# Fitting a two-helix minibinder to a transposase helix

A tyrosine stands out near the end of the target helix, its ring next to that of a phenylalanine. Back along the helix come leucines and alanines, then a stretch rich in glutamate and arginine. This surface belongs to a transposase from the Terrabacteria group, and the sequence here may be just one domain of it.

Target sequence: MHGRITVMSVRRKYPEELRERATRMAVEARREPERARGAIGRIAGELGVHPEALRTWVKKAEIDGGTRPGTTSQDAQRIRELEAENRELRRANEILRKASAYFALAELDRR

Starting minibinder, 71 residues: SEDLGNLSREEAIDVIRAQIAKLQRFRERNRRRKAASSSSAVIRWSQAQIDILSHKIGKLRAALARLEAMQ

In silico complex, binder last:
């Protein structure tokens, strides 16, 4: 039986339960050498989800689970936080440098 | 002579206060990460960030106090 999902915007969400089940089934199938070939296409068809969406979900799950190399979702978020922290520390350094110049200018103005 | 800053004293105070608040939010986030983790690496790394942020906040507070005392 073929799933008949009308082409919808990629921003439209599948039910969370469907996404989780499809992802679990595909990840499990990919761990079995005899069932791994075509697993994404097969399971997407069986459950009525777009194959590229399932591929994305499986990739993230395998990276986050350690069976596939890549930056985990958690590590990616931490990298973004570190970058933001670095920018604000650099801004603080610039502010302190300008404050030193401000103090020198104010001293000259005392005359 | 050339103006080395484009800010009035009050504007400089506001900028420094805003920057302290930003760094305090990052420090609190790192404190929460440290408290929620059982990983020794995450704990150590989060503490290092807390220390870096605390040092910079301290320097900003000293500059702020000096600006506030000028008038």
């Amino acid at each position: 039986m073929h799933g008949r999902i009308t082409v919808m915007s990629v921003r439209r969400k599948y039910p969370e339960e469907l996404r989780e089940r499809a992802t679990r089934m595909a990840v499990e199938a990919r761990r079995e050498p005899e069932r791994a070939r075509g697993a994404i296409g097969r399971i997407a068809g069986e459950l009525g989800v777009h194959p590229e969406a399932l591929r994305t979900w499986v990739k993230k799950a395998e990276i986050d689970g350690g069976t596939r190399p890549g930056t985990t979702s958690q590590d990616a978020q931490r990298i973004r936080e570190l970058e933001a922290e670095n920018r604000e520390l650099r801004r603080a350094n610039e502010i302190l440098r300008k404050a030193s110049a401000y103090f020198a200018l104010a001293e000259l103005d005392r005359r | 002579s050339e103006d080395l800053g484009n800010l009035s004293r009050e504007e400089a105070i506001d900028v420094i206060r805003a920057q302290i608040a930003k760094l305090q939010r990052f420090r609190e986030r790192n404190r929460r990460r440290k408290a929620a983790s059982s990983s020794s690496a995450v704990i150590r790394w989060s503490q290092a960030q807390i220390d870096i942020l605390s040092h910079k906040i301290g320097k900003l507070r000293a500059a702020l106090a000096r600006l506030e005392a000028m008038q």

Every structure and every change in binding described here is a computational prediction, with nothing measured at the bench. Each round makes one or two substitutions in the template, meaning the best binder so far, and only an improvement is carried forward.

## Along the binder's second helix

Problem, round 1: In the model, do S to F at position 8 and Q to Y at position 49 tighten or loosen the complex?

Solution: They loosen the modelled complex greatly, and the template stays. Binder S8, in a loop, only grazes target Y102, while binder Q49 rests against target L82 and hydrogen-bonds to E85. The variant has no reliable placement on the target. Losing that hydrogen bond may matter, but either new ring could be responsible.

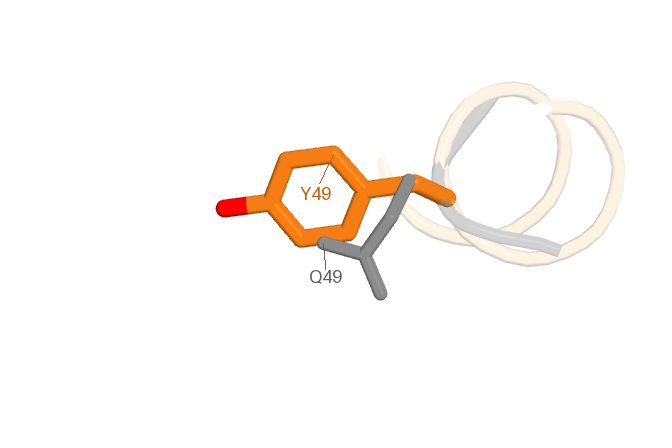
Q to Y at position 49, with the old side chain gray and the new one orange; target residues, blue in these close-ups, are too distant to appear here. In every panel, a dashed line is a polar contact in that particular model; the text goes by what most predictions agree on, which may be fewer bonds.

Problem, round 2: Do L to W at position 60 and R to E at position 66 give the target a stronger partner than the template?

Solution: No, a far weaker one is predicted, so neither is kept. Binder L60 meets target L96, and binder R66 lies against target F103. With both replaced, the model cannot settle on an arrangement. Tryptophan may crowd the leucine contact, or glutamate may suit an aromatic face less well than arginine does.

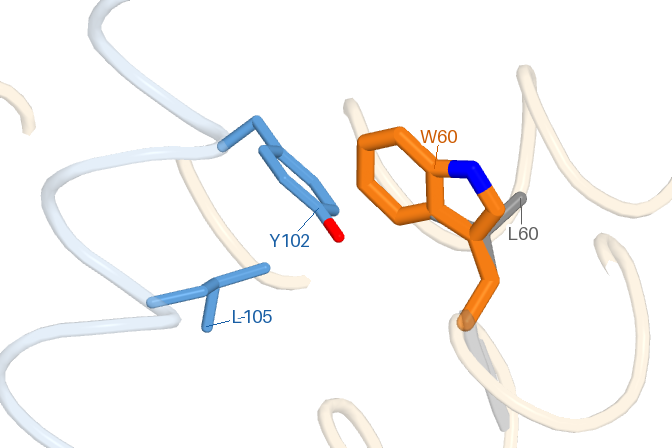
L to W at position 60, with the old binder overlaid on the new pose beside target Y102 and L105.

## The first helix and the target's glutamates

Problem, round 3: Does F to H at position 26 make a better, worse or equivalent binder?

Solution: A far worse binder, by prediction, and it is dropped. Binder F26 covers target A84, E85 and E88, whereas the histidine variant finds no dependable pose. Even glutamates have carbon stems that a nonpolar group can lean on, and the more polar histidine probably does this poorly.

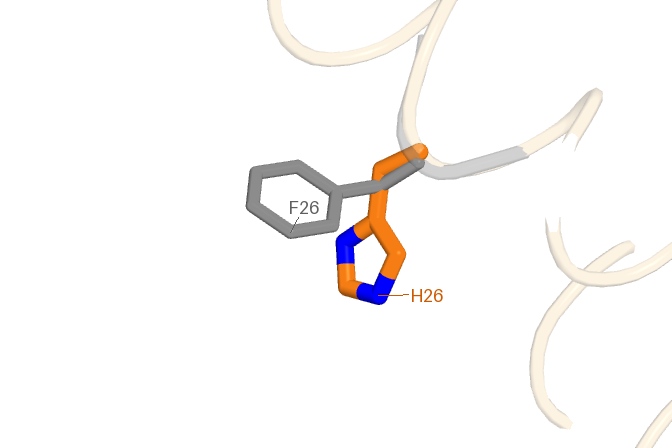
F to H at position 26, with the old binder overlaid on the new pose.

Problem, round 4: How does Q to Y at position 19 rate as a change to binding?

Solution: Very harmful, the model suggests, so Q stays. Binder Q19 hydrogen-bonds to both the backbone and side chain of target E88 while nestling against R91, A92 and I95. The variant's position is uncertain. A rigid tyrosine probably cannot put its hydroxyl where the flexible glutamine puts its amide.

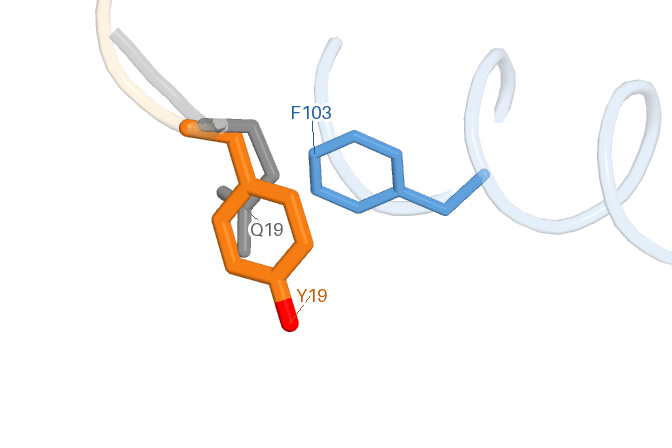
Q to Y at position 19, with the old binder overlaid on the new pose beside target F103.

Problem, round 5: Is Q to W at position 19 bad news for binding?

Solution: Yes, predicted binding suffers badly, and the template is unchanged. No trustworthy contacts replace the glutamine's hydrogen bonds to target E88. Tryptophan can donate a hydrogen bond too, so the likely lesson is that size and geometry matter here.

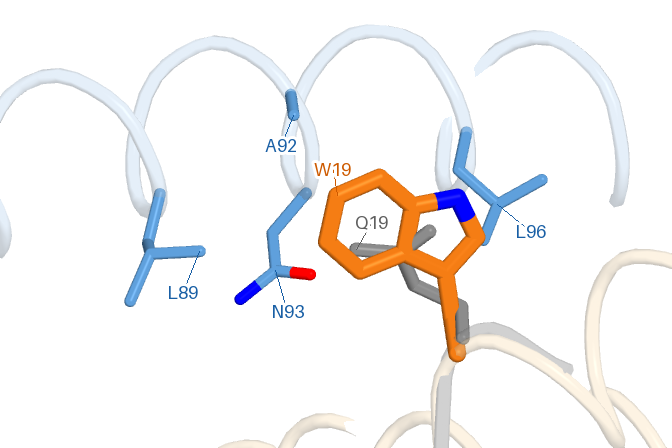
Q to W at position 19, with the old binder overlaid on the new pose beside target L89, A92, N93 and L96.

## From the aromatic end to the middle of the site

Problem, round 6: Does M to W at position 70 tighten or loosen the modelled complex?

Solution: It loosens the modelled complex sharply and is discarded. Binder M70, in the tail, tucks against target Y102 and F103. With tryptophan, the docking becomes uncertain. Methionine can bend around neighbouring rings in a way that a broad, rigid indole may not manage.

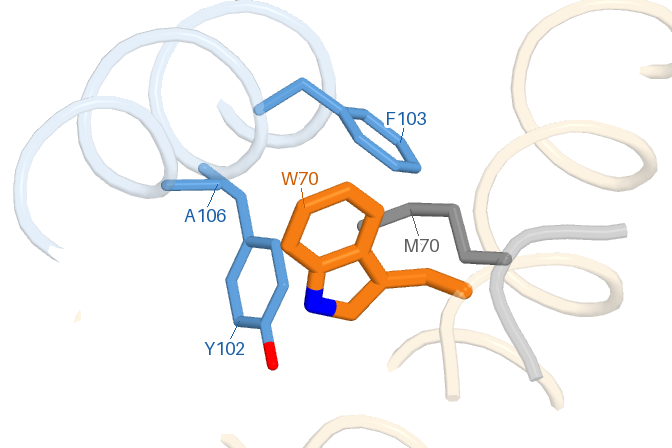
M to W at position 70, with target Y102, F103 and A106.

Problem, round 7: Does F to L at position 26 give the target a stronger partner?

Solution: No, a roughly equivalent one is predicted, so F stays. Leucine keeps the contacts with target E85 and E88 but gives up A84, while binder L4 picks up target L105. Set beside the histidine result, this suggests that nonpolar character matters more here than a ring.

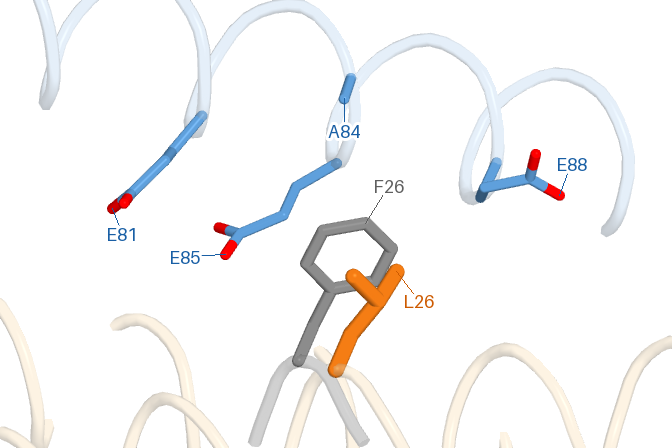
F to L at position 26, with target E81, A84, E85 and E88.

Problem, round 8: Take L to V at position 53 with K to I at position 56: better binder, worse or equivalent?

Solution: Far worse in the model, and both are dropped. Binder L53 and K56 both touch target L89, and the lysine also reaches target A92 and hydrogen-bonds to N93. The variant cannot be placed reliably. Both replacements are shorter and less helix-friendly, and isoleucine's side chain cannot hydrogen-bond, so either could contribute.

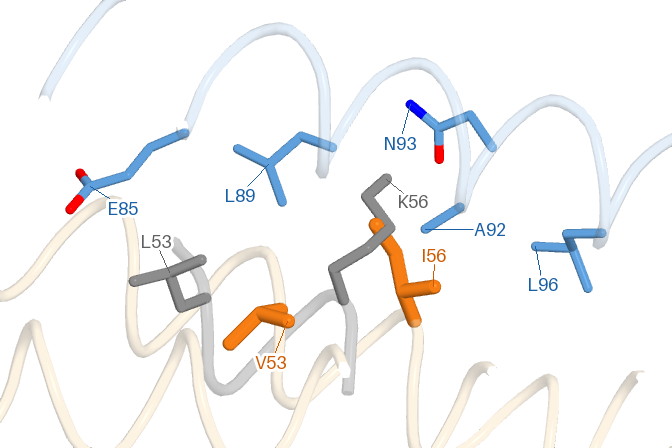
L to V at position 53 and K to I at position 56, with target E85, L89, A92, N93 and L96.

Problem, round 9: How should we rate L to H at position 23?

Solution: Most likely very harmful to binding, according to the prediction, so L stays. Binder L23 sits against target E88, and histidine leaves no convincing complex. As at position 26, a polar ring may be a poor stand-in for nonpolar packing.

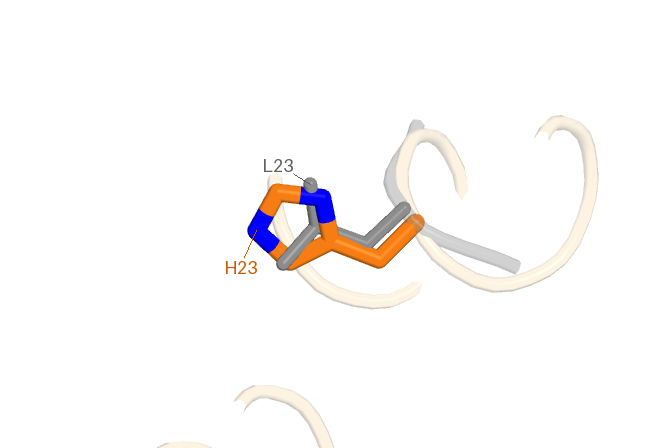
L to H at position 23, with the old binder overlaid on the new pose.

## Around the target's arginines

Problem, round 10: Frankly, is K to N at position 22 bad news?

Solution: Yes, computed binding suffers, though less than in the earlier losses, and K stays. Binder K22 forms a salt bridge with target E88 despite the nearby positive charge of target R91. The asparagine variant has no secure pose. The bridge seems to be worth more than relief from that repulsion.

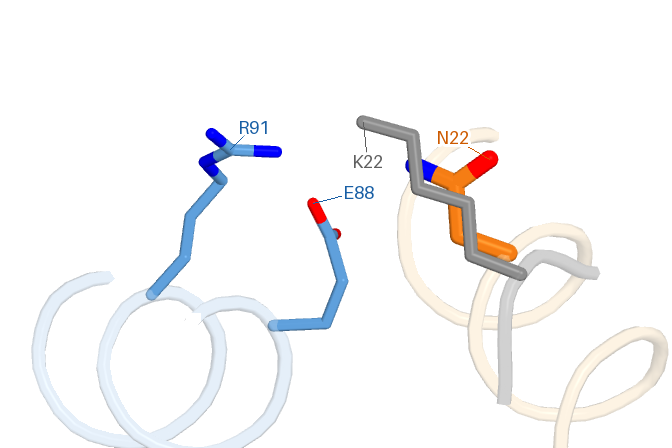
K to N at position 22, with target E88 and R91.

Problem, round 11: Does W to A at position 45 tighten or loosen the complex?

Solution: It tightens the modelled complex greatly and becomes the new template. Binder W45, on the second helix, leans on target R78, while alanine makes no lasting target contact. Elsewhere, binder D3 gains a salt bridge to target K98, and binder L4 leaves target A101. Perhaps the bulky ring keeps the helices from seating well, so that its contact costs more than it gives.

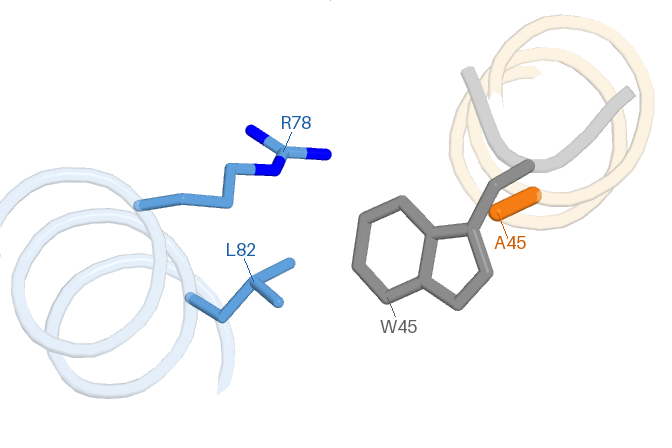
W to A at position 45, with target R78 and L82.

## The binder's opening loop and first turns

Problem, round 12: Does D to L at position 3 offer the target a stronger partner than this template?

Solution: No, a much weaker one is expected, and D stays. Leucine cannot make the aspartate's salt bridge to target K98, and the model loses a clear placement. The missing charge is one possible cause, and a greasy side chain in a polar loop is another.

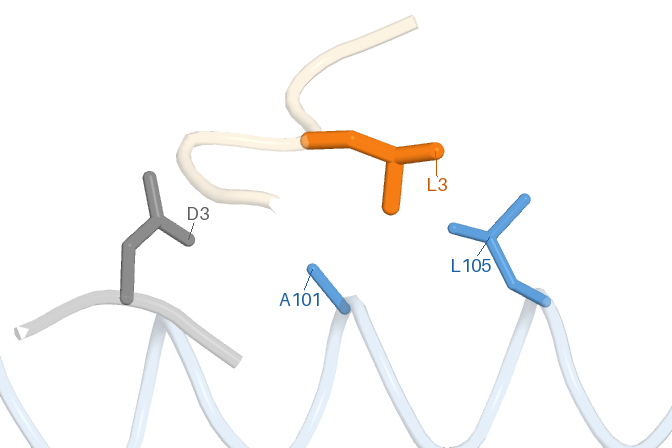
D to L at position 3, with the old binder overlaid on the new pose beside target A101 and L105.

Problem, round 13: Are A to L at position 12 and K to Q at position 59 together better, worse or equivalent?

Solution: They make a better predicted binder, and both join A45 in the template. Binder A12 has no consistent target contact, but leucine reaches target K98, A99 and Y102. Binder position 59 touches target L96 before and after, and binder R9 gains packing against target Y102. The added nonpolar contact is a plausible cause, though neither substitution is tested alone. Binder D3 also loses its salt bridge to target K98, so that bridge may not fully explain round 12.

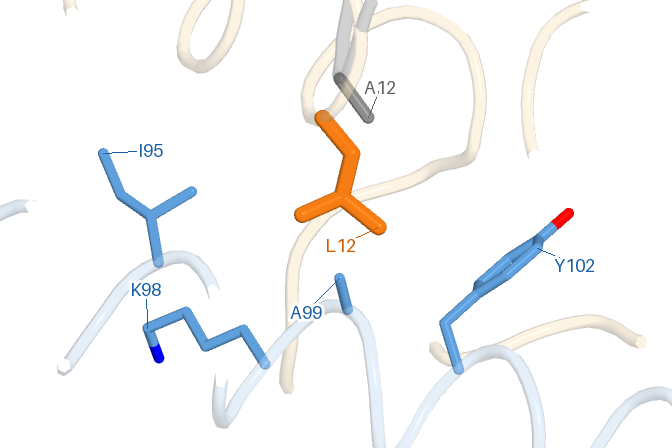
A to L at position 12, with target I95, K98, A99 and Y102.

Problem, round 14: How does V to I at position 15 rate?

Solution: Most likely neutral for modelled binding, so V stays. Both branched side chains rest on target I95, and the extra carbon finds no new partner.

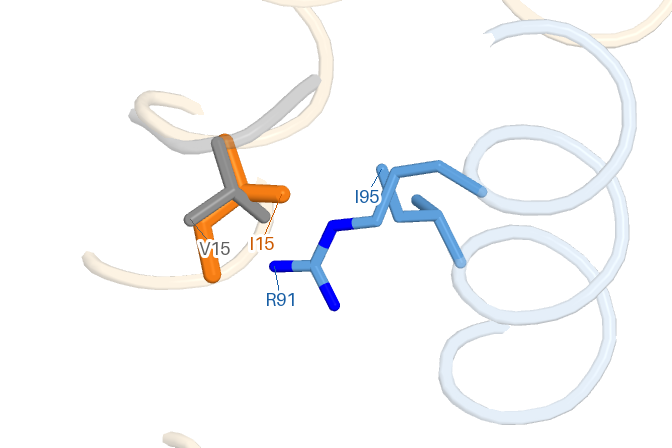
V to I at position 15, with target R91 and I95.

## The polar contacts around target E85 and E88

Problem, round 15: Are E to R at position 2 and Q to S at position 49 bad news for binding?

Solution: No, the predicted news is neutral, and the template holds. Binder E2 has no regular target partner, and arginine merely brushes target E94. Binder S49 gives up target L82 but keeps the hydrogen bond to E85, perhaps the more useful contact. Other changes may cancel out: binder R33 gains a salt bridge to target E81 and binder L53 meets target E85, while binder L23 leaves target L89 and binder R29 loses target E81 and E85.

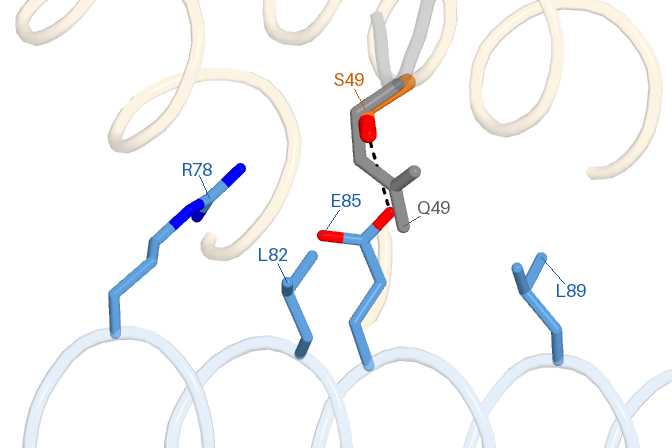
Q to S at position 49, with target R78, L82, E85 and L89.

Problem, round 16: Do Q to F at position 19 and R to E at position 33 tighten or loosen the complex?

Solution: They loosen the computed complex, and neither is kept. Binder F19 lies against target E88, R91, A92 and I95 but lacks the glutamine's hydrogen bonds. Binder position 33 still touches target R78, trading like-charge proximity to that arginine for like-charge proximity to target E81. Binder S46 and Q49 gain hydrogen bonds to target R78 and N86, respectively, while binder L12 and L23 lose target K98 and E88. The result fits the other aromatics at position 19, though the charge reversal may share the blame.

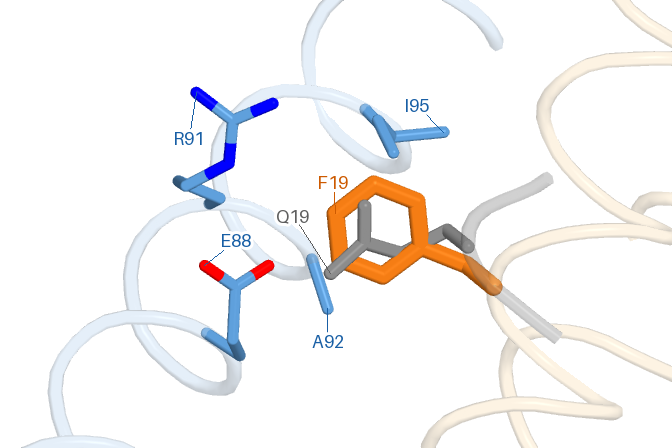
Q to F at position 19, with target E88, R91, A92 and I95.

Problem, round 17: Do F to L at position 26 and Q to R at position 49 give the target a stronger partner?

Solution: No, the model finds an equivalent one, and the template stands. Binder L26 again keeps target E85 and E88 without A84. Binder R49 retains target L82, swaps the hydrogen bond to E85 for a salt bridge, and adds a hydrogen bond to N86. Binder L53 gains target E85 as binder L23 loses target L89. The extra polar contacts bring no evident net benefit, possibly because they compete with water.

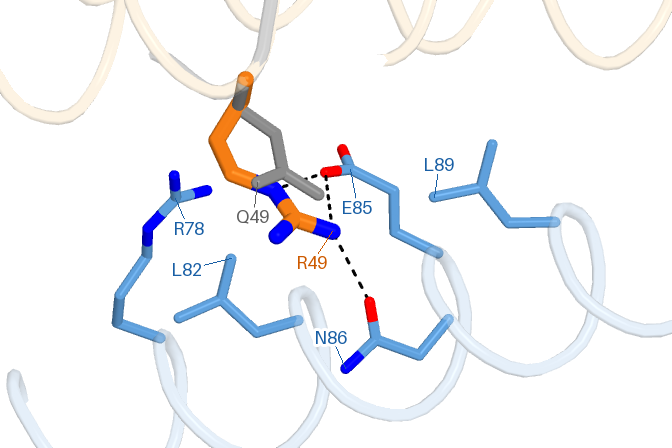
Q to R at position 49, with target R78, L82, E85, N86 and L89.

## The whole interface

The best design comes from round 13 and carries W to A at position 45, A to L at position 12 and K to Q at position 59. It is predicted to bind far better than the start, with a confidently modelled interface.

Final sequence: SEDLGNLSREELIDVIRAQIAKLQRFRERNRRRKAASSSSAVIRASQAQIDILSHKIGQLRAALARLEAMQ

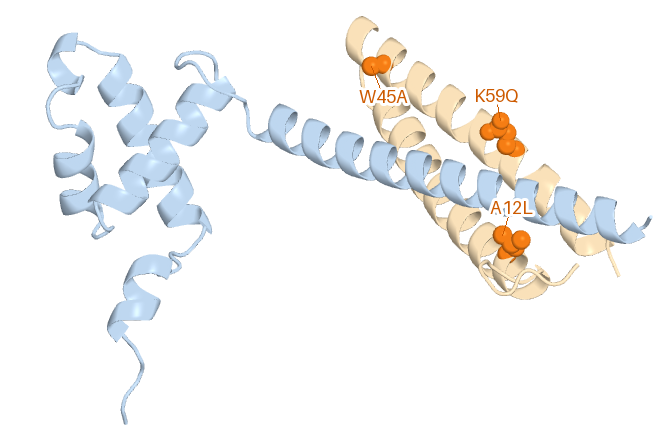
The final complex, with the target pale blue, the binder pale orange and the side chains that differ from the start as orange spheres.

The predictions favor a long strip of nonpolar side chains on the binder. L12, L67 and M70 gather at the target's aromatic end, V15 and I16 meet target I95, and L23, I52, L53 and L60 cover target L89 and L96. At binder position 26, either F or L suits the target's glutamate stems.

They also favor well-placed polar groups: binder Q19 and K22 at target E88, and probably binder K56 at target N93. Binder position 49 appears to accept Q, S or R, all of which engage target E85. At position 45, near target R78, small alanine is strongly preferred to tryptophan.

On these predictions, the things to avoid in the binder are aromatics at position 19, histidine at 23 or 26, asparagine at 22, leucine at 3, and tryptophan at 45 or 70.